Mutating a nanobody against a Bacillota N-acetyltransferase

The target was an N-acetyltransferase from Bacillota, or possibly one domain of it. The site addressed by the nanobody spanned strands, a helical face and the C-terminal tail, mixing hydrophobic side chains with charged ones.

Target sequence: MTYQLEENRILATDEHGTELGELNFTQNGDEWIITHVGVSVAARRKGLGGALVQKAVQYARDKHKKITPLCSFAVSEFANNPSYKSVLAE

Starting nanobody sequence: EVQLVESGGGVVQPGGSLRLSCAASGFTFPPNFMYWYRQAAGIERELIASISRGGRALYVDSVKGRFTISRDNSENTMYLQMNSLRAEDTGLYYCAALPKDLRPGGTINLYWGQGTLVTVSS

Predicted complex (target, then binder):
Amino acid sequence: MTYQLEENRILATDEHGTELGELNFTQNGDEWIITHVGVSVAARRKGLGGALVQKAVQYARDKHKKITPLCSFAVSEFANNPSYKSVLAE
Amino acid sequence: EVQLVESGGGVVQPGGSLRLSCAASGFTFPPNFMYWYRQAAGIERELIASISRGGRALYVDSVKGRFTISRDNSENTMYLQMNSLRAEDTGLYYCAALPKDLRPGGTINLYWGQGTLVTVSS
Repeated sequence: MTYQLEENRILATDEHGTELGELNFTQNGDEWIITHVGVSVAARRKGLGGALVQKAVQYARDKHKKITPLCSFAVSEFANNPSYKSVLAE
Repeated sequence: EVQLVESGGGVVQPGGSLRLSCAASGFTFPPNFMYWYRQAAGIERELIASISRGGRALYVDSVKGRFTISRDNSENTMYLQMNSLRAEDTGLYYCAALPKDLRPGGTINLYWGQGTLVTVSS
């Protein structure tokens, strides 16, 4: 599983380059706004959606960004993972 | 106990307006985020607007320019002003809150109201 941070997207691919899922965000200064998390059916059963949000949190910490979850999945992930508070926008 | 209570739903013609309210109680601090979701029949509940404790509002594209979210932290109340309503805006509207102090240990930290029905029909 390989994750790639693009300007407005985190892409997850397998070892063959097949796209398994993505997280879309917009940037507003120091804020990333998560607008969509999409995963293949097989990757949903392996928790890729949660892993994408976790990766977004890791990237935001490293780049000193804050995250506003604006899609239902991202809101739920932040609600269920209190450690993500460190990057939760105010 | 935390409680969110929506009000202001009703029947309105296309092009009309409604103002929804969400009264929040039981929070020690104003929630970090409050949200409006809506659910049309046969469709997943979708997030349509968010507002931070500081008042920063964000919207999904389908409601941007027509809906305005606001909040009054001193009254622990959130509002949704809905203008230029369309038939596709029909649904149950829920408020939700993400508290300032998230609790560990597997506790769900997203609180929900019961919903208020908005019907847009001619």

Residues are numbered sequentially along each chain, rather than by an antibody scheme. All structures and binding effects here were model predictions, and experiments might show something different.

In the starting design, which served as the first lead, CDR1 rested on target T68, V75, L88 and A89. In CDR2, R53 and R56 formed salt bridges with target E90 and E31, respectively, while L58 lay against target I33, T68 and L70. CDR3 ran along target V75, A79, P82, K85 and L88, and framework residues Y37 and L47 met target S72 and L70.

The first variant, R56Y in CDR2, ranked worse than the starting design. The arginine had lain against target E31 and paired with its charge, which a neutral tyrosine cannot do. That loss was a plausible cause, although the variant could not be placed reliably on the target.

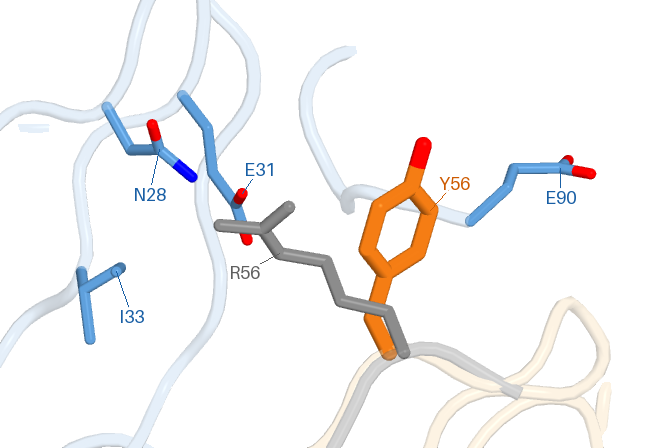
R56Y overlaid on the earlier pose, with the old side chain in gray, the new one in orange and target N28, E31, I33 and E90 in blue. Throughout, dashed lines are the polar contacts of just the one model drawn; the text follows the consensus of the predictions, so the two can differ.

Y59V, also in CDR2, ranked better and became the current lead. Tyrosine and valine both only grazed target L70, so direct contacts did not explain the gain. Elsewhere, binder L47 reached target C71, while binder F33 left target T68, binder L98 left target L88, and binder R53 lost its salt bridge to target E90.

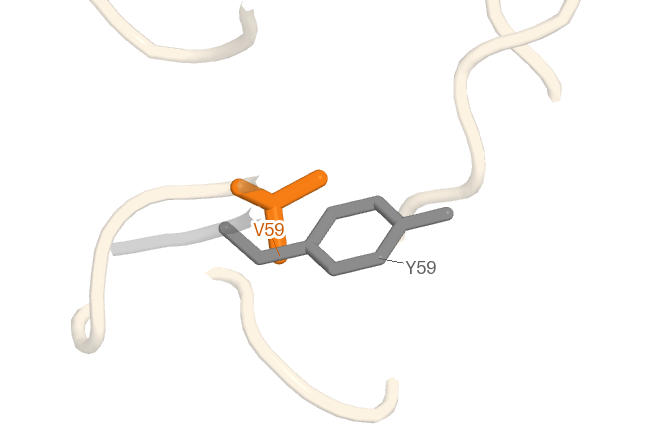
Y59V, with no target residue close enough to be drawn.

In CDR3, R103Q was predicted to impair binding. The arginine had only brushed target P82, and the glutamine made no lasting contact, yet the pose shifted. Binder R56 gained a hydrogen bond to the backbone of target E90, but binder N109 lost its bond to the backbone of target A79 and binder Y37 came off target S72. The cost was probably indirect.

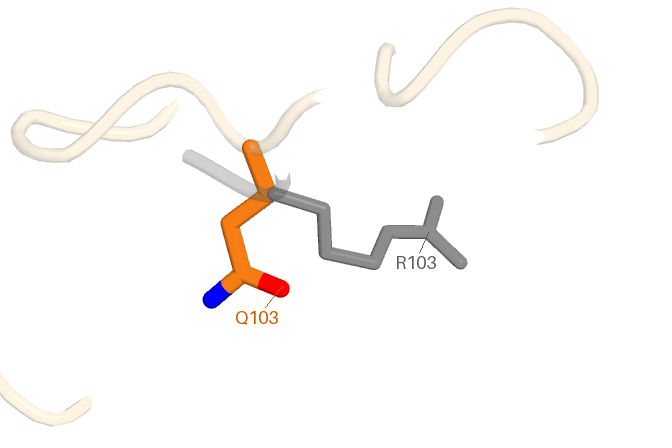
R103Q, with no target residue within drawing range.

The combination Y35E/S50D/L58H ranked far worse and yielded no dependable pose. In the current lead, binder Y35 covered target V75, binder S50 skimmed target L70, and binder L58 sat on target I33, T68 and L70. Bringing carboxylates and a polar histidine to this largely hydrophobic surface probably carried a desolvation cost, though the blame could not be assigned to any one mutation.

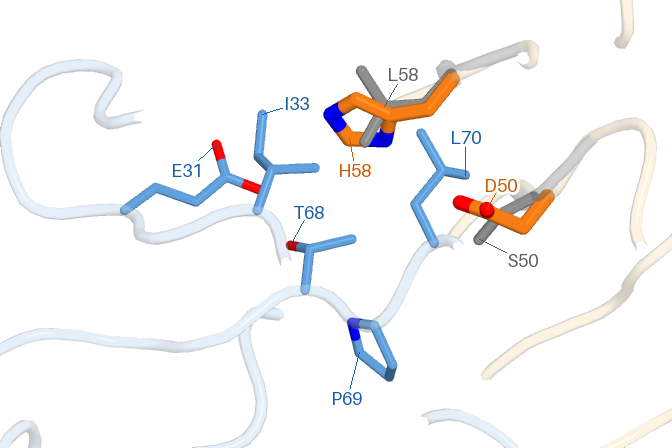
L58H and S50D overlaid on the earlier pose, near target E31, I33, T68, P69 and L70.

With R103L, predicted binding was severely impaired, and the complex could not be modelled with confidence. The arginine's faint contact with target P82 did not account for so large an effect. As with glutamine, the replacement may have altered the preferred shape of CDR3.

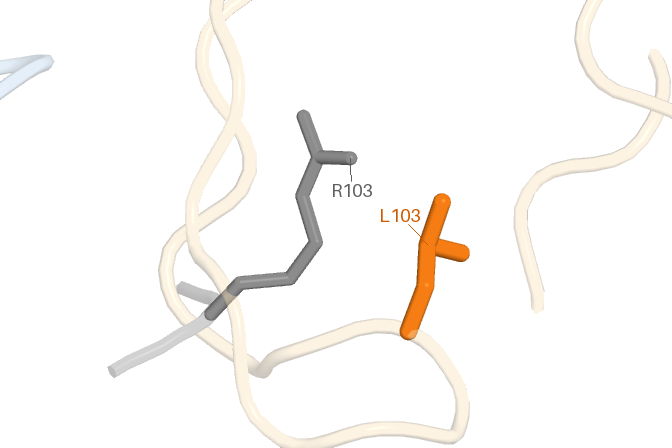
R103L overlaid on the earlier pose, with no target residue near enough to show.

S50Y/L102Y/L110V ranked far below the current lead. Binder S50 in CDR2 had been at the edge of target L70, while L102 and L110 in CDR3 had rested on target P82 and V75, respectively. The tyrosines may have been too bulky, or the valine too short to reach its partner, but without a trustworthy pose or separate variants these possibilities remained open.

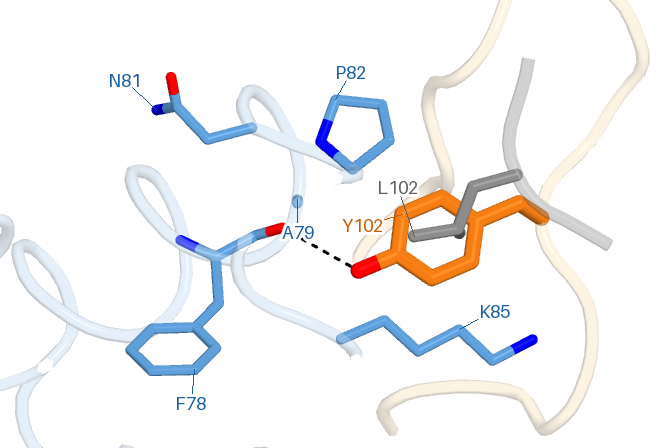
L102Y beside target F78, A79, N81, P82 and K85.

F33Y in CDR1 was predicted to impair binding greatly. The phenylalanine had packed against target L88 and A89, and the mutation added only a hydroxyl to its ring. That group may have lacked room or a hydrogen-bonding partner, although its position was too uncertain to tell.

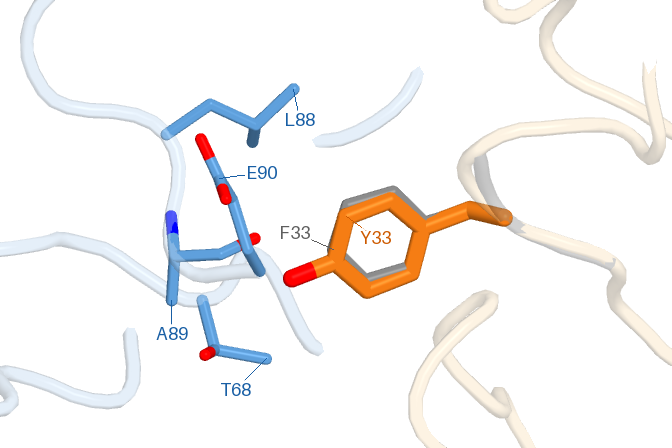
F33Y overlaid on the earlier pose, with target T68, L88, A89 and E90.

The CDR3 mutation L110F ranked far worse, leaving no reliable model of the complex. Leucine had made a hydrophobic contact with target V75 on the helical face. Phenylalanine is also hydrophobic, so the result suggested that size and shape mattered here, with a rigid ring fitting less well than a branched chain.

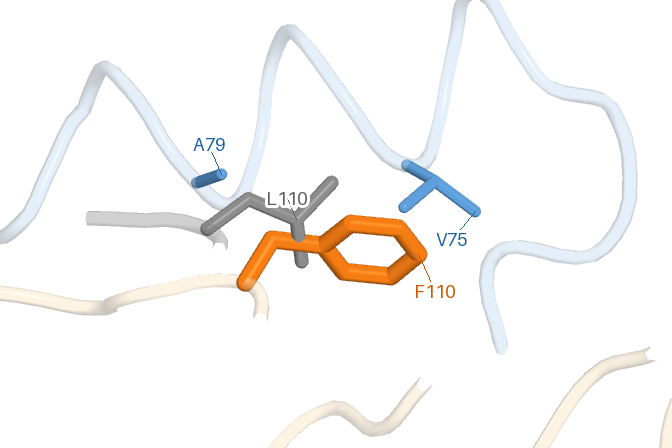
L110F next to target V75 and A79.

At the neighboring position, N109P ranked far worse as well. The asparagine had donated a hydrogen bond to the backbone of target A79. Proline has no such donor and also restricts the loop's backbone. Either effect could have mattered, and the variant's placement was too uncertain to distinguish them.

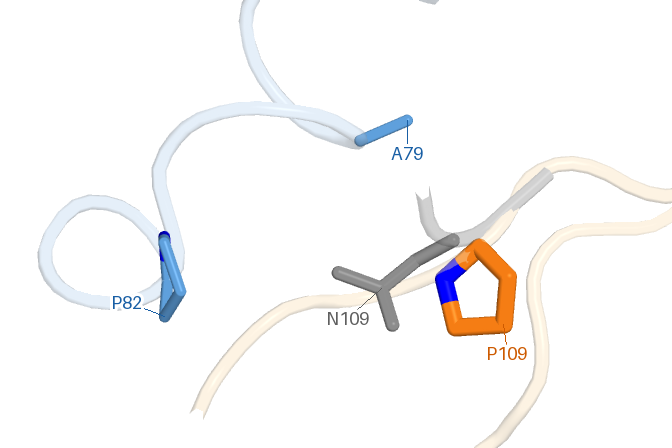
N109P with target A79 and P82.

G54R in CDR2 was predicted to improve binding and joined Y59V in the current lead. Glycine had made no consistent contact, whereas arginine reached target E90, lay against it and formed a salt bridge. A long, positively charged side chain appeared well suited to this acidic end of the target chain.

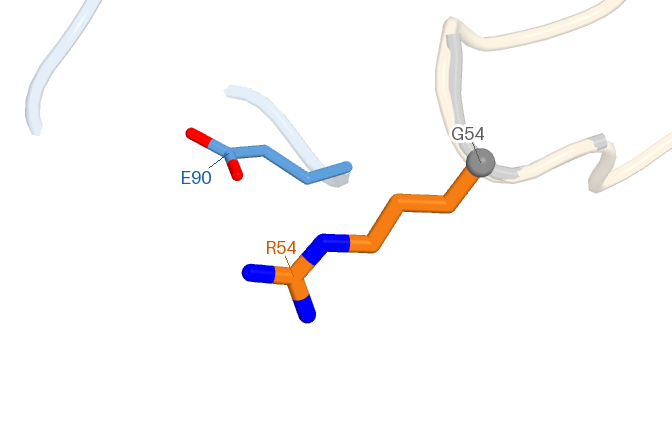
G54R and target E90.

F33P/L102P/R103S ranked better, and all three mutations were carried forward. The pose shifted: where binder F33 had touched target L88 and A89, proline sat on target T68 and P69. Binder N32 gained hydrogen bonds to target T68 and the backbone of target E90, and also packed against that glutamate. In exchange, binder position 102 lost target P82, binder Y37 left target S72, and binder L47 lost its packing on target L70 and its backbone hydrogen bond to target S72. Neither new CDR3 residue held a steady contact. The reseating of CDR1 may have outweighed the losses, but this variant could not separate the mutations' contributions.

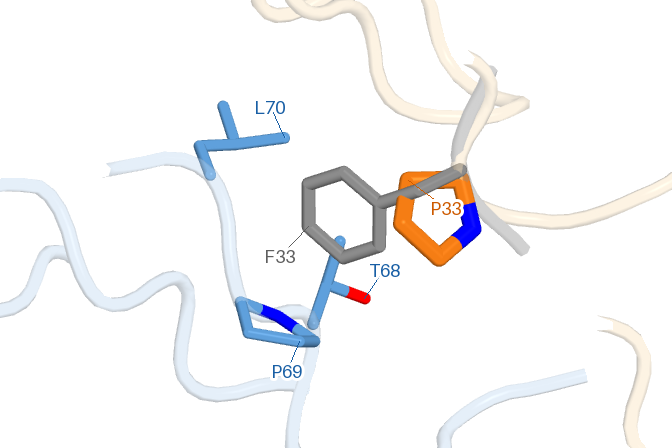
F33P with the old binder overlaid on the new pose, beside target T68, P69 and L70.

F29S in CDR1 ranked worse and was not kept. The phenylalanine had leaned on target E90, while the small serine found no steady partner. Binder S103 gained a backbone hydrogen bond to target K85, and binder I108 met target F78. Binder K100 escaped the like charge of target K66 but lost its hydrogen bond to the backbone of target L88. On balance, the losses apparently counted for more.

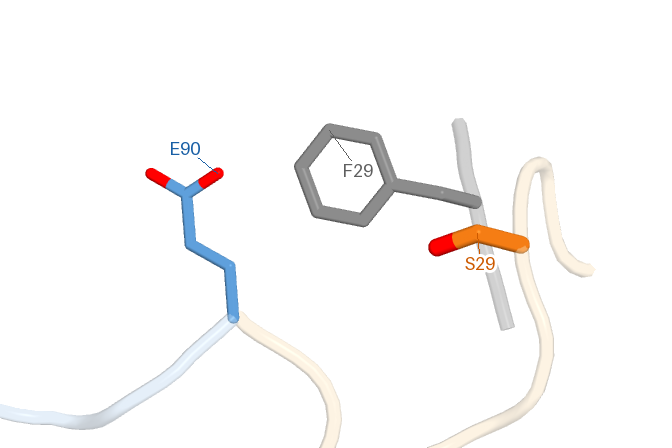
F29S beside target E90.

For L110Y, the prediction was a large impairment of binding, with no credible pose. This again put an aromatic ring in place of the leucine that touched target V75. Together with the phenylalanine result, it suggested that this spot had little tolerance for rings.

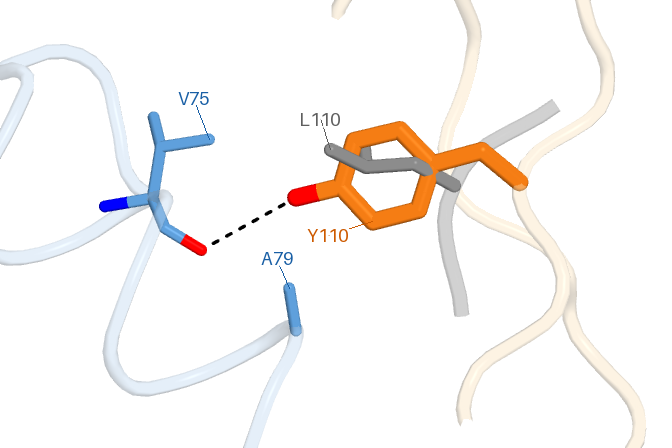
L110Y near target V75 and A79.

F29S/P99T ranked better and became the current lead. Binder position 29 again lost target E90, and threonine at binder position 99, like the proline before it, scarcely touched target L88. The gains lay farther along CDR3, where K100 hydrogen-bonded to the backbone of target K85, and the backbones of binder S103 and G106 bonded to that same lysine. Since F29S alone had ranked worse, P99T made the difference in this background, perhaps by freeing the loop to settle around target K85. Whether it needed F29S was not tested.

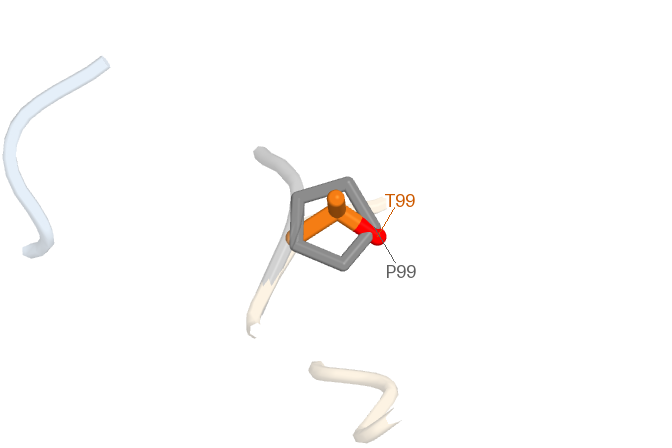
P99T, with no target residue close enough to appear.

The reversion P33F ranked far worse than the current lead. Proline had fitted against target T68, P69 and L70, whereas phenylalanine kept target T68 and returned to target L88 and A89. Some starting contacts reappeared, including the salt bridge from binder R56 to target E31, but binder N32 lost target T68 and E90, and binder L47 lost target S72. This single change showed that proline mattered in this background, probably by allowing a closer seating of CDR1.

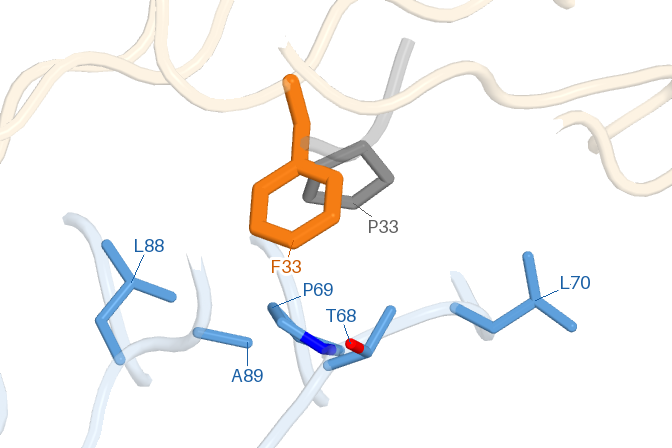
P33F among target T68, P69, L70, L88 and A89.

N32R/P33M was predicted to impair binding sharply. The arginine gave up the asparagine's hydrogen bond to target T68 but spread across target L88, A89 and E90, bonding to the alanine's backbone and forming a salt bridge with the glutamate. Methionine retained only target T68 of the proline's partners. Binder R53 also lost its hydrogen bond to the backbone of target E90, and binder L58 left target T35. New salt bridges, including one from binder R56 to target E31, apparently could not make up for the disturbed fit.

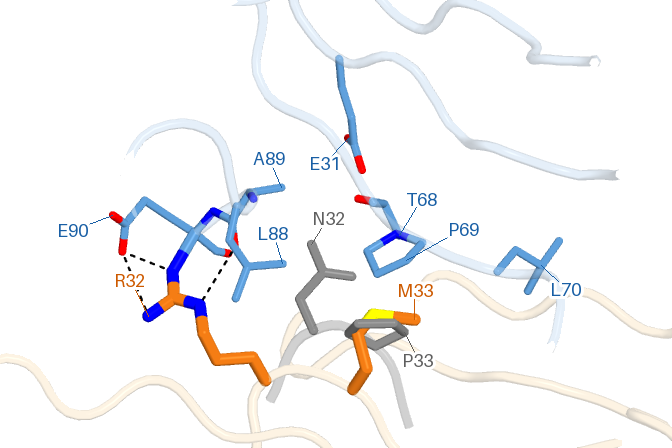
N32R and P33M with target E31, T68, P69, L70, L88, A89 and E90.

P33F/G105S/T107L ranked far worse. In CDR3, the serine only grazed target K85, and the leucine touched target P82 as threonine had. The phenylalanine kept target T68 and P69 but exchanged target L70 for L88 and A89, and binder N32 again lost target T68 and E90. Because P33F alone had done similar damage, it was the likeliest cause.

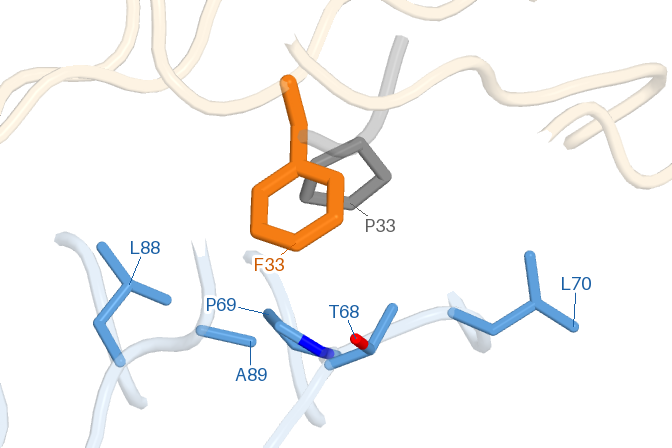
P33F alongside target T68, P69, L70, L88 and A89.

With S103A/T107M in CDR3, the design ranked worse. The backbone hydrogen bond from binder position 103 to target K85 disappeared, as did the one from binder D101, and methionine did not keep the threonine's contact with target P82. Alanine has the same backbone groups as serine, so a change in loop shape seemed likely, though either mutation could have caused it.

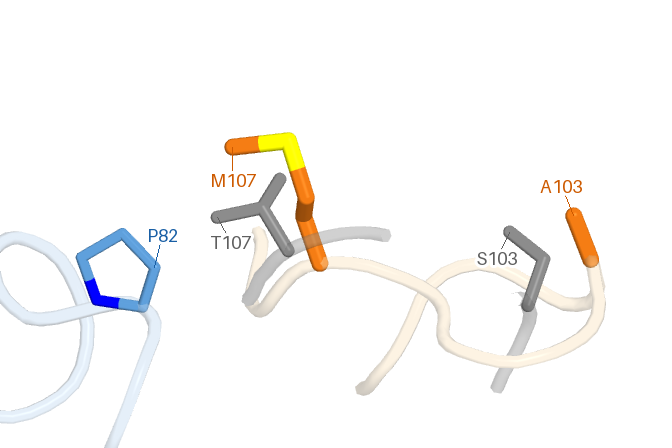
T107M and S103A with target P82.

The best design overall carried F29S/F33P/G54R/Y59V/P99T/L102P/R103S. It ranked far better than the starting nanobody, and its interface was predicted with confidence.

Final nanobody sequence: EVQLVESGGGVVQPGGSLRLSCAASGFTSPPNPMYWYRQAAGIERELIASISRRGRALVVDSVKGRFTISRDNSENTMYLQMNSLRAEDTGLYYCAALTKDPSPGGTINLYWGQGTLVTVSS

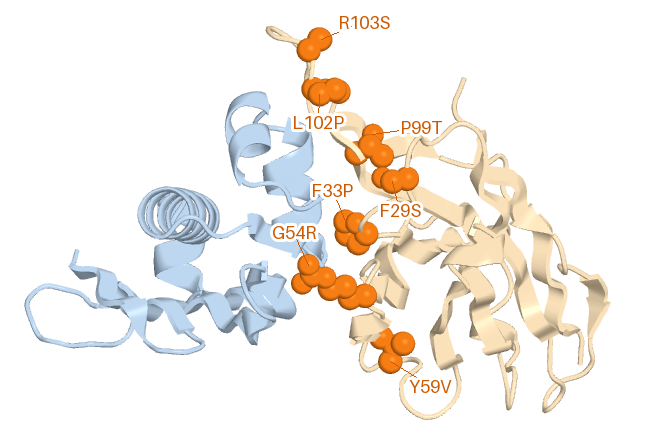
The final complex, with the target in pale blue, the binder in pale orange and the side chains that differ from the start as orange spheres.

For this target, the predictions favored compact, largely hydrophobic packing over target T68, P69, L70 and V75. In the final pose, that meant proline at binder position 33, with asparagine at 32 hydrogen-bonding to target T68, and leucines at binder positions 58 and 110. Binder Y35 and S50 combined packing with hydrogen bonds to the backbone of target P69 and L70, while binder L47, L98 and I108 extended the nonpolar contact.

Around that core, the predictions favored long, basic side chains toward target E90, and a CDR3 shaped to hydrogen-bond with target K85 through binder K100, D101, S103 and G106, helped by threonine at position 99. Binder R54 improved the ranking when introduced, although binder R53 and K100 were the basic residues on target E90 in the final model. Arginine was also preferred to tyrosine at binder position 56, which ended up against target T26, I33 and L70.

The changes to avoid, by these predictions, were aromatic rings at binder position 110, bulky residues at 33 once the pose had shifted, proline at 109 and, less certainly, acidic groups facing the hydrophobic core. Binder positions with little direct contact, such as 59, 99 and 103, also moved the ranking, so the favored side chains there appeared to be those that helped the rest of the interface fit.